# An antibody Fv against Staphylococcus aureus heme oxygenase 1

The target, staphylobilin-producing heme oxygenase 1: MKFMAENRLTLTKGTAKDIIERFYTRHGIETLEGFDGMFVTQTLEQEDFDEVKILTVWKSKQAFTDWLKSDVFKAAHKHVRSKNEDESSPIINNKVITYDIGYSYMK

The starting Fv: VH: EVQLVQSGAEVKKPGASVKVSCKASGYTLTDRQMHWVRQAPGQGLEWIGYILLALRERTYRRKFQGRVTMTADTSTSTVYMELSSLRSEDTAVYYCARSSSGFTVRTIGYWGQGTLVTVSS VL: DVQVTQSPSSLSASVGDRVTITCRSSQSHRNSSELPSISWYLHKPGKAPQLLIYEAYFRASGVPDRFSGSGSGTDFTLTISSLQPEDFATYYCQQSLDGLYTFGQGTKVEIK

Predicted structure:
Amino acid sequence: MKFMAENRLTLTKGTAKDIIERFYTRHGIETLEGFDGMFVTQTLEQEDFDEVKILTVWKSKQAFTDWLKSDVFKAAHKHVRSKNEDESSPIINNKVITYDIGYSYMK
Amino acid sequence: EVQLVQSGAEVKKPGASVKVSCKASGYTLTDRQMHWVRQAPGQGLEWIGYILLALRERTYRRKFQGRVTMTADTSTSTVYMELSSLRSEDTAVYYCARSSSGFTVRTIGYWGQGTLVTVSS
Amino acid sequence: DVQVTQSPSSLSASVGDRVTITCRSSQSHRNSSELPSISWYLHKPGKAPQLLIYEAYFRASGVPDRFSGSGSGTDFTLTISSLQPEDFATYYCQQSLDGLYTFGQGTKVEIK
């Protein structure tokens, strides 16, 4: 069954664009056989904070967990950490939510 | 640079309360979890809870629910932990500790120097 | 409540030895959709704890390469590849699940 993972970020207001732009470069996730795509969204009509959701789509849950163990992920995570360990990071909190995809269609 | 500076040692009697302060610098106080962790003599580290001001969140370990209150004063960049109804087993070094930043915010990365609280008759 | 158990409780080793410390969580895969929420800390008497490893696998900034983390599921390991005199300390694993944090009981490493 196809699988989706969401990392939901709560951000300092006005900073969503800066975070979204970091995903214009994918750092190797696109080379993985089981990776099907991603969406990086800003939630509309937020008042006190910005909200960004990083949504990744996979052929299976196993494909996602294989990515988490991969050198591809570790290299990308290390790159992101070197930029986000700065105390200027806008990331206040995160929550990970996962889904079995019961139906999908893209035209 | 992130720095956490705690108030000095306290001696209390059983049944009293203690309020330990943690003055933070080098970051926006409201935007990171501030944890409290203690270590009793001869024991390991014990997590007490955290406060996250931006989201109006306070989470306490169940053991401390009803006895612990975490507050902050943003004008002085200071977090407080108050523990009431003190017992001798509450004798410990109390640490404030801030979460790391990043896409997964579940790690405690910065620690204060500790505050010894002694509860004795 | 989630329990986290370390093994061994203490050990003695010589400079240059390879040391391994294990951490077992009573709950498996509560959040198998993300990196394990396992961190490792070094704690010396009279000093604040120091983060060594976060998310099971990654060294914190400034931590020497001799420290590494591994494991999955319920079982995680901290390895010191070549023990140094400054590595005498107590080591703690820490788990975070569902917004709750639990430390292991600690492993005291004594240098012979």

H: and L: mark the binder's heavy and light chains, each numbered sequentially, and unprefixed residues belong to the target. The starting site spans strand residues from Ile92 to Thr98, the neighbouring Glu87, and helices bearing Phe64, Phe73 and His77. All structures and outcomes here are computed predictions, untested by experiment. Each trial modifies the working design, the best so far.

## The heavy-chain loops and their neighbours

Q: Would the variant with H:R32Y and H:V105I bind better or worse than the starting design?

A: Far worse, by prediction. H:Arg32 in CDR-H1 hydrogen-bonds to the backbone of Ser89 and Ile91, while H:Val105 in CDR-H3 rests against Asn93. The variant cannot be placed reliably, so its contacts are unknown and neither substitution can be blamed alone.

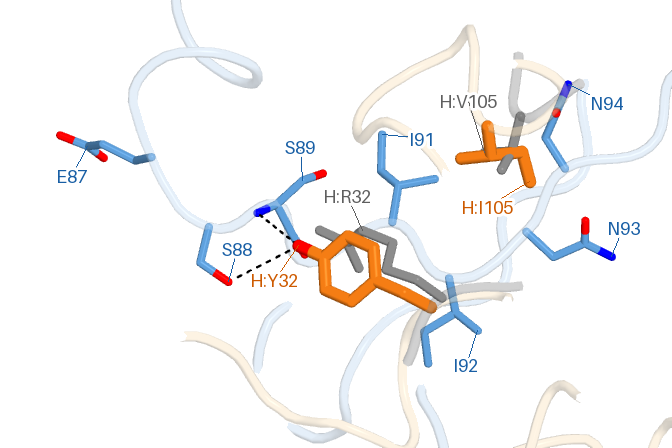
H:R32Y and H:V105I near Ser89, Ile91 and Asn93, with old side chains gray, new ones orange and target residues blue. In every panel, a dashed line is a polar contact in that particular model; the text goes by what most predictions agree on, which may be fewer bonds.

Q: Is H:G109A expected to keep, gain or lose binding?

A: It is likely to gain, and joins the working design. Neither residue at this CDR-H3 position touches the target steadily, but H:Arg106 acquires a hydrogen bond to the Asn94 backbone. Alanine, less flexible than glycine, may steady the loop.

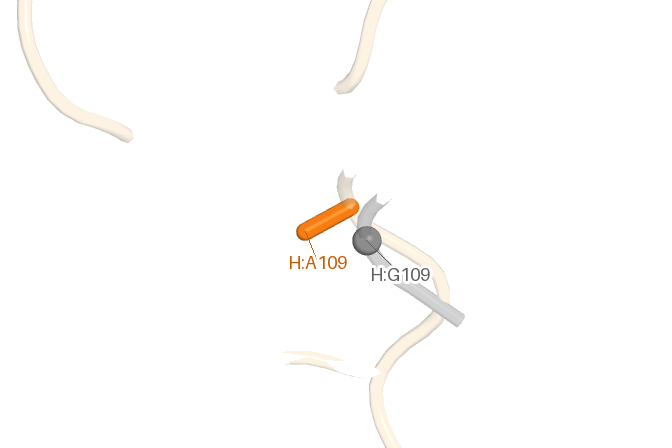
H:G109A, with no target residue close enough to draw.

Q: Do H:G102V and H:T104E improve complementarity at the interface?

A: No, predicted binding worsens. H:Val102 engages Arg81 and Asn84 through Asp86, whereas glycine only grazes the target. H:Glu104 gives up threonine's packing against Arg81. The pose shifts and H:Phe103 leaves Leu9 and Ile91, suggesting that the new contacts cannot repay lost hydrophobic packing.

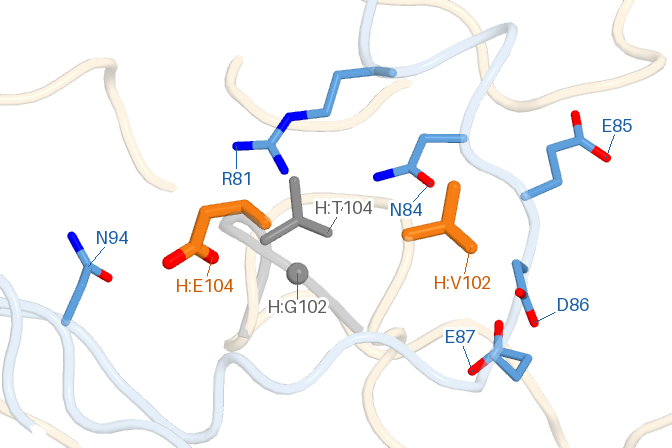
H:G102V and H:T104E near Arg81, Asn84 and Asp86, with the old binder overlaid on the new pose.

Q: Gain, loss or no change from H:T104V, H:V105T and L:F58I?

A: A predicted gain, and all three carry forward. H:Thr105 keeps valine's contact with Asn93 and adds hydrogen bonds to Asn93 and Asn94. H:Val104 loses the Arg81 packing, while L:Ile58 in CDR-L2 trades Lys74 for Phe73 and retains His77. In the shifted pose, L:Leu35 pairs backbones with Val96. Threonine's hydroxyl plausibly suits the asparagines, though this trial cannot divide the credit.

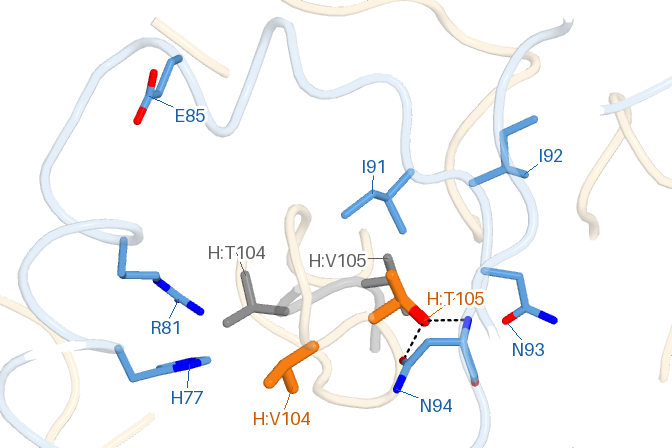
H:V105T and H:T104V near His77, Arg81, Asn93 and Asn94.

## The aromatic contacts

Q: Would the L:Y57F variant be preferred over the working design?

A: No, neither is predicted to bind better, so tyrosine stays. Both rings lie against Leu68 and Lys69, suggesting that the hydroxyl adds little at this CDR-L2 position.

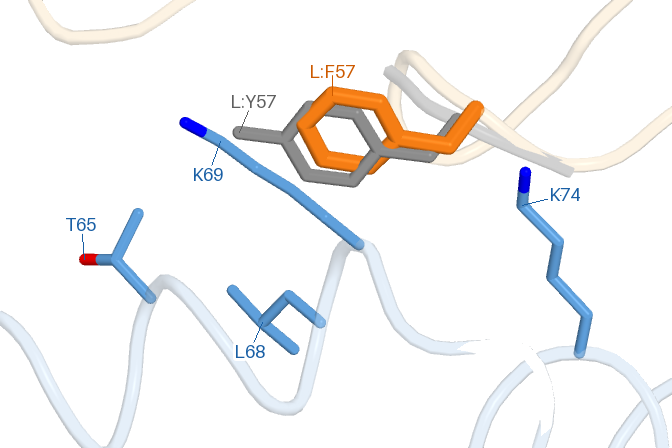
L:Y57F beside Leu68 and Lys69.

Q: Would H:F103E with L:Y57E bind better or worse than the working design?

A: Worse, as modelled. H:Phe103 nestles among Leu9, Phe23, Ile54, Val80 and Ile91, whereas glutamate makes only backbone hydrogen bonds. L:Glu57 exchanges packing against Leu68 and Lys69 for a salt bridge to Lys74. Charged groups probably replace these rings poorly, though their separate costs are unknown.

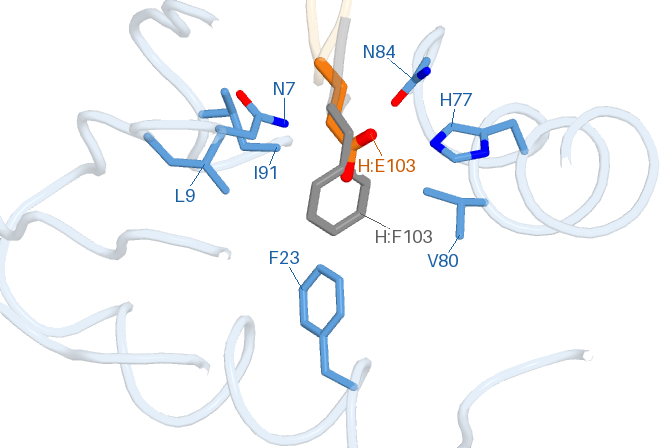
H:F103E near Leu9, Phe23, Val80 and Ile91.

## Along the target's strand

Q: Is H:T105S expected to keep, gain or lose binding?

A: It is likely to lose. Threonine hydrogen-bonds to Asn93 and Asn94, but serine merely brushes Asn94. Both carry a hydroxyl, so threonine's methyl group may supply packing and hold that hydroxyl in place.

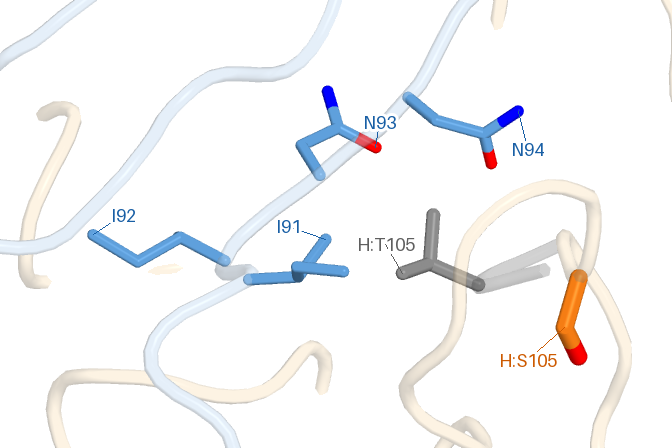
H:T105S beside Asn93 and Asn94.

Q: Does L:L35Y improve complementarity at the interface?

A: Yes, predicted binding improves slightly, and the substitution is kept. L:Tyr35 in CDR-L1 preserves leucine's packing against Phe64 and Val96 and its backbone bond to Val96. The larger ring also reaches Leu68 and Thr98, which may explain the small benefit.

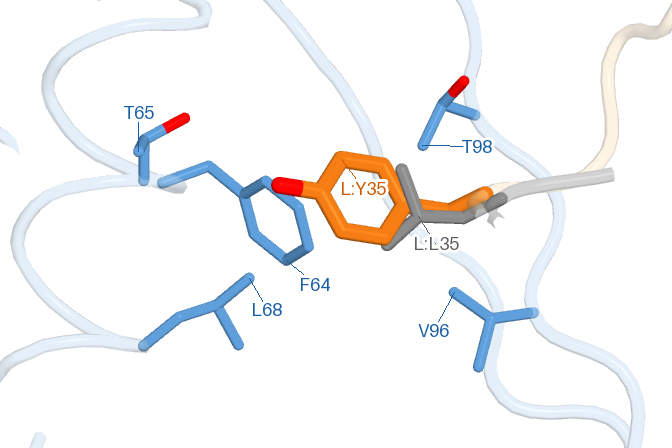
L:L35Y among Phe64, Leu68, Val96 and Thr98.

Q: Gain, loss or no change from L:Y35T, L:Y54W and L:I58M?

A: A computed loss. L:Thr35 holds the strand but lets go of Phe64 and Leu68. Framework residue L:Trp54 meets His77 and Val80 instead of Arg81, and L:Met58 adds Lys74 and His77 to its Phe73 contact. The lost helix packing may matter, but any of the three could contribute.

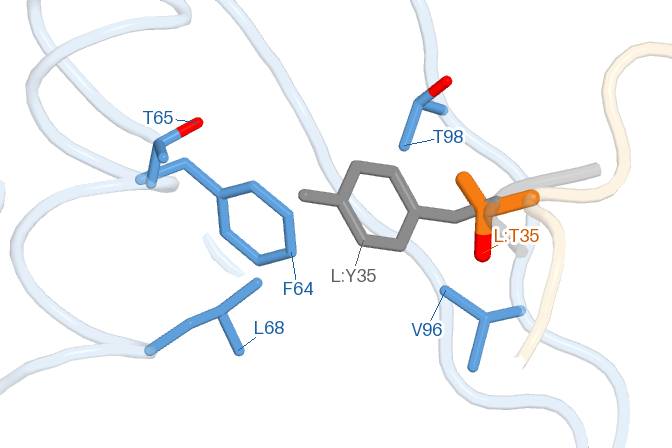
L:Y35T near Phe64, Leu68, Val96 and Thr98.

Q: Would H:V104T with L:Y35L be preferred over the working design?

A: No, predicted binding is about equal, and neither is adopted. H:Thr104 settles against His77, which valine only skims, while L:Leu35 gives up Leu68 and Thr98. The effects may cancel, or both may be small.

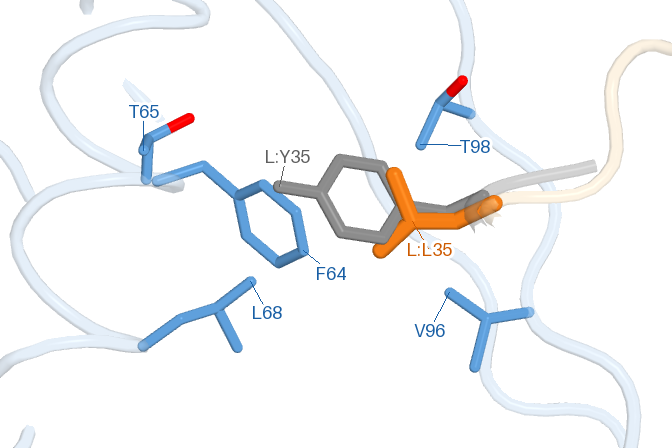
L:Y35L near Phe64, Leu68, Val96 and Thr98.

## The flanks of the interface

Q: Would the H:R32H variant bind better or worse than the working design?

A: The prediction is worse. Arginine hydrogen-bonds to the backbone of Asp86 and Ser89, while histidine scarcely reaches Asp86. The salt bridge from H:Arg98 to Asp86 also disappears. Arginine's length and multiple donors seem suited to these backbone groups, consistent with the earlier loss involving tyrosine here.

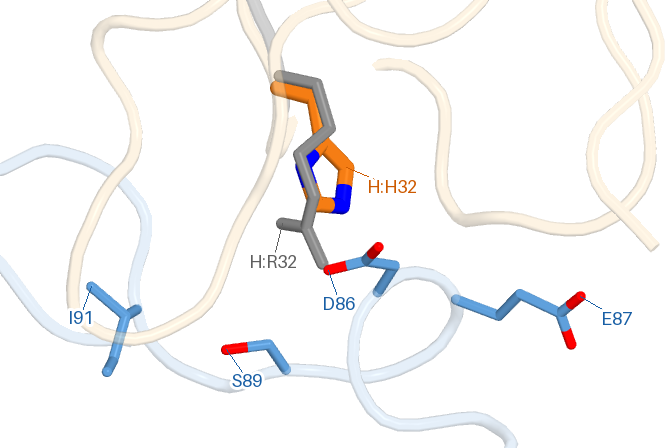
H:R32H near Asp86, Glu87 and Ser89.

Q: Is the variant with L:S33I, L:E34Q and L:Y57M expected to keep, gain or lose binding?

A: It is likely to lose. L:Ile33 presses against Lys61, Phe64 and Thr98 but lacks serine's backbone pairing with Thr98. L:Gln34 loses the Lys95 contact, and L:Met57 leaves Leu68 and Lys69 for Lys78. The pose shifts too, so weaker strand pairing is only one possible cause.

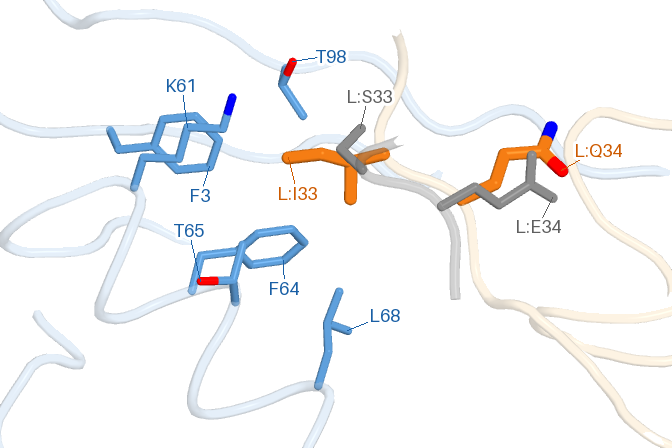
L:S33I and L:E34Q near Lys61, Phe64 and Thr98, with the old binder overlaid on the new pose.

Q: With L:Tyr35 now present, does L:Y57F improve complementarity?

A: No, modelled binding is essentially unchanged, and L:Tyr57 remains. Either ring again covers Leu68 and Lys69. New heavy-chain contacts elsewhere bring no evident advantage.

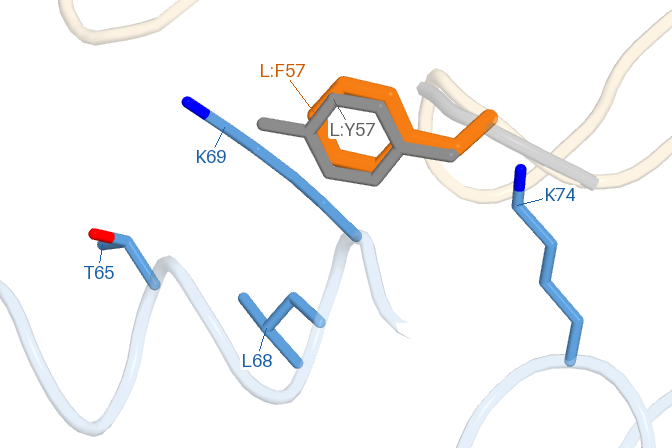
L:Y57F near Thr65, Leu68, Lys69 and Lys74.

Q: Gain, loss or no change from H:G26S and H:S100Y?

A: A slight predicted gain, and both are kept. H:Ser26 in CDR-H1 packs against and hydrogen-bonds to Glu87, which glycine hardly contacts. H:Tyr100 in CDR-H3, like serine, only grazes Asp86. A hydroxyl facing Glu87's carboxylate is a plausible explanation, but neither substitution is tested alone.

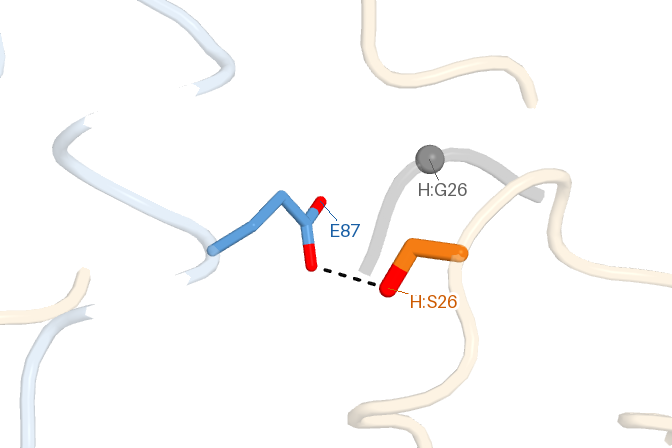
H:G26S beside Glu87.

## What the target wants

The best design of the series carries H:G26S, H:S100Y, H:T104V, H:V105T, H:G109A, L:L35Y and L:F58I. It is predicted to bind far better than the start, with a confidently modelled interface.

Its sequence: VH: EVQLVQSGAEVKKPGASVKVSCKASSYTLTDRQMHWVRQAPGQGLEWIGYILLALRERTYRRKFQGRVTMTADTSTSTVYMELSSLRSEDTAVYYCARSYSGFVTRTIAYWGQGTLVTVSS VL: DVQVTQSPSSLSASVGDRVTITCRSSQSHRNSSEYPSISWYLHKPGKAPQLLIYEAYIRASGVPDRFSGSGSGTDFTLTISSLQPEDFATYYCQQSLDGLYTFGQGTKVEIK

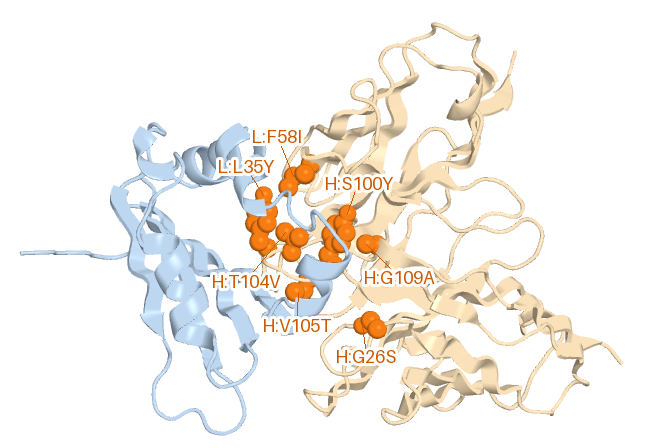
The final complex, with the target pale blue, the binder pale orange and side chains that differ from the start as orange spheres.

In CDR-H3, the predictions favor a hydrophobic ring, H:Phe103, against Leu9, Phe23, Ile54 and Ile91, and a branched, hydroxyl-bearing H:Thr105 beside Asn93 and Asn94. H:Ala109 appears to help indirectly. Around Asp86, Glu87 and Ser89, they favor hydrogen-bond donors and positive charge: H:Arg32 most clearly, accompanied by H:Arg98 and perhaps H:Ser26.

On the light chain, they favor backbone pairing with Val96 and Thr98, and bulky side chains against the helices. L:Tyr35 has a slight edge over leucine, and phenylalanine serves as well as L:Tyr57.

They disfavor shrinking H:Thr105 to serine or replacing H:Arg32 with histidine. Combined substitutions also caution against putting glutamate in place of the aromatic contacts, and against adding contacts at the expense of hydrophobic packing or strand pairing.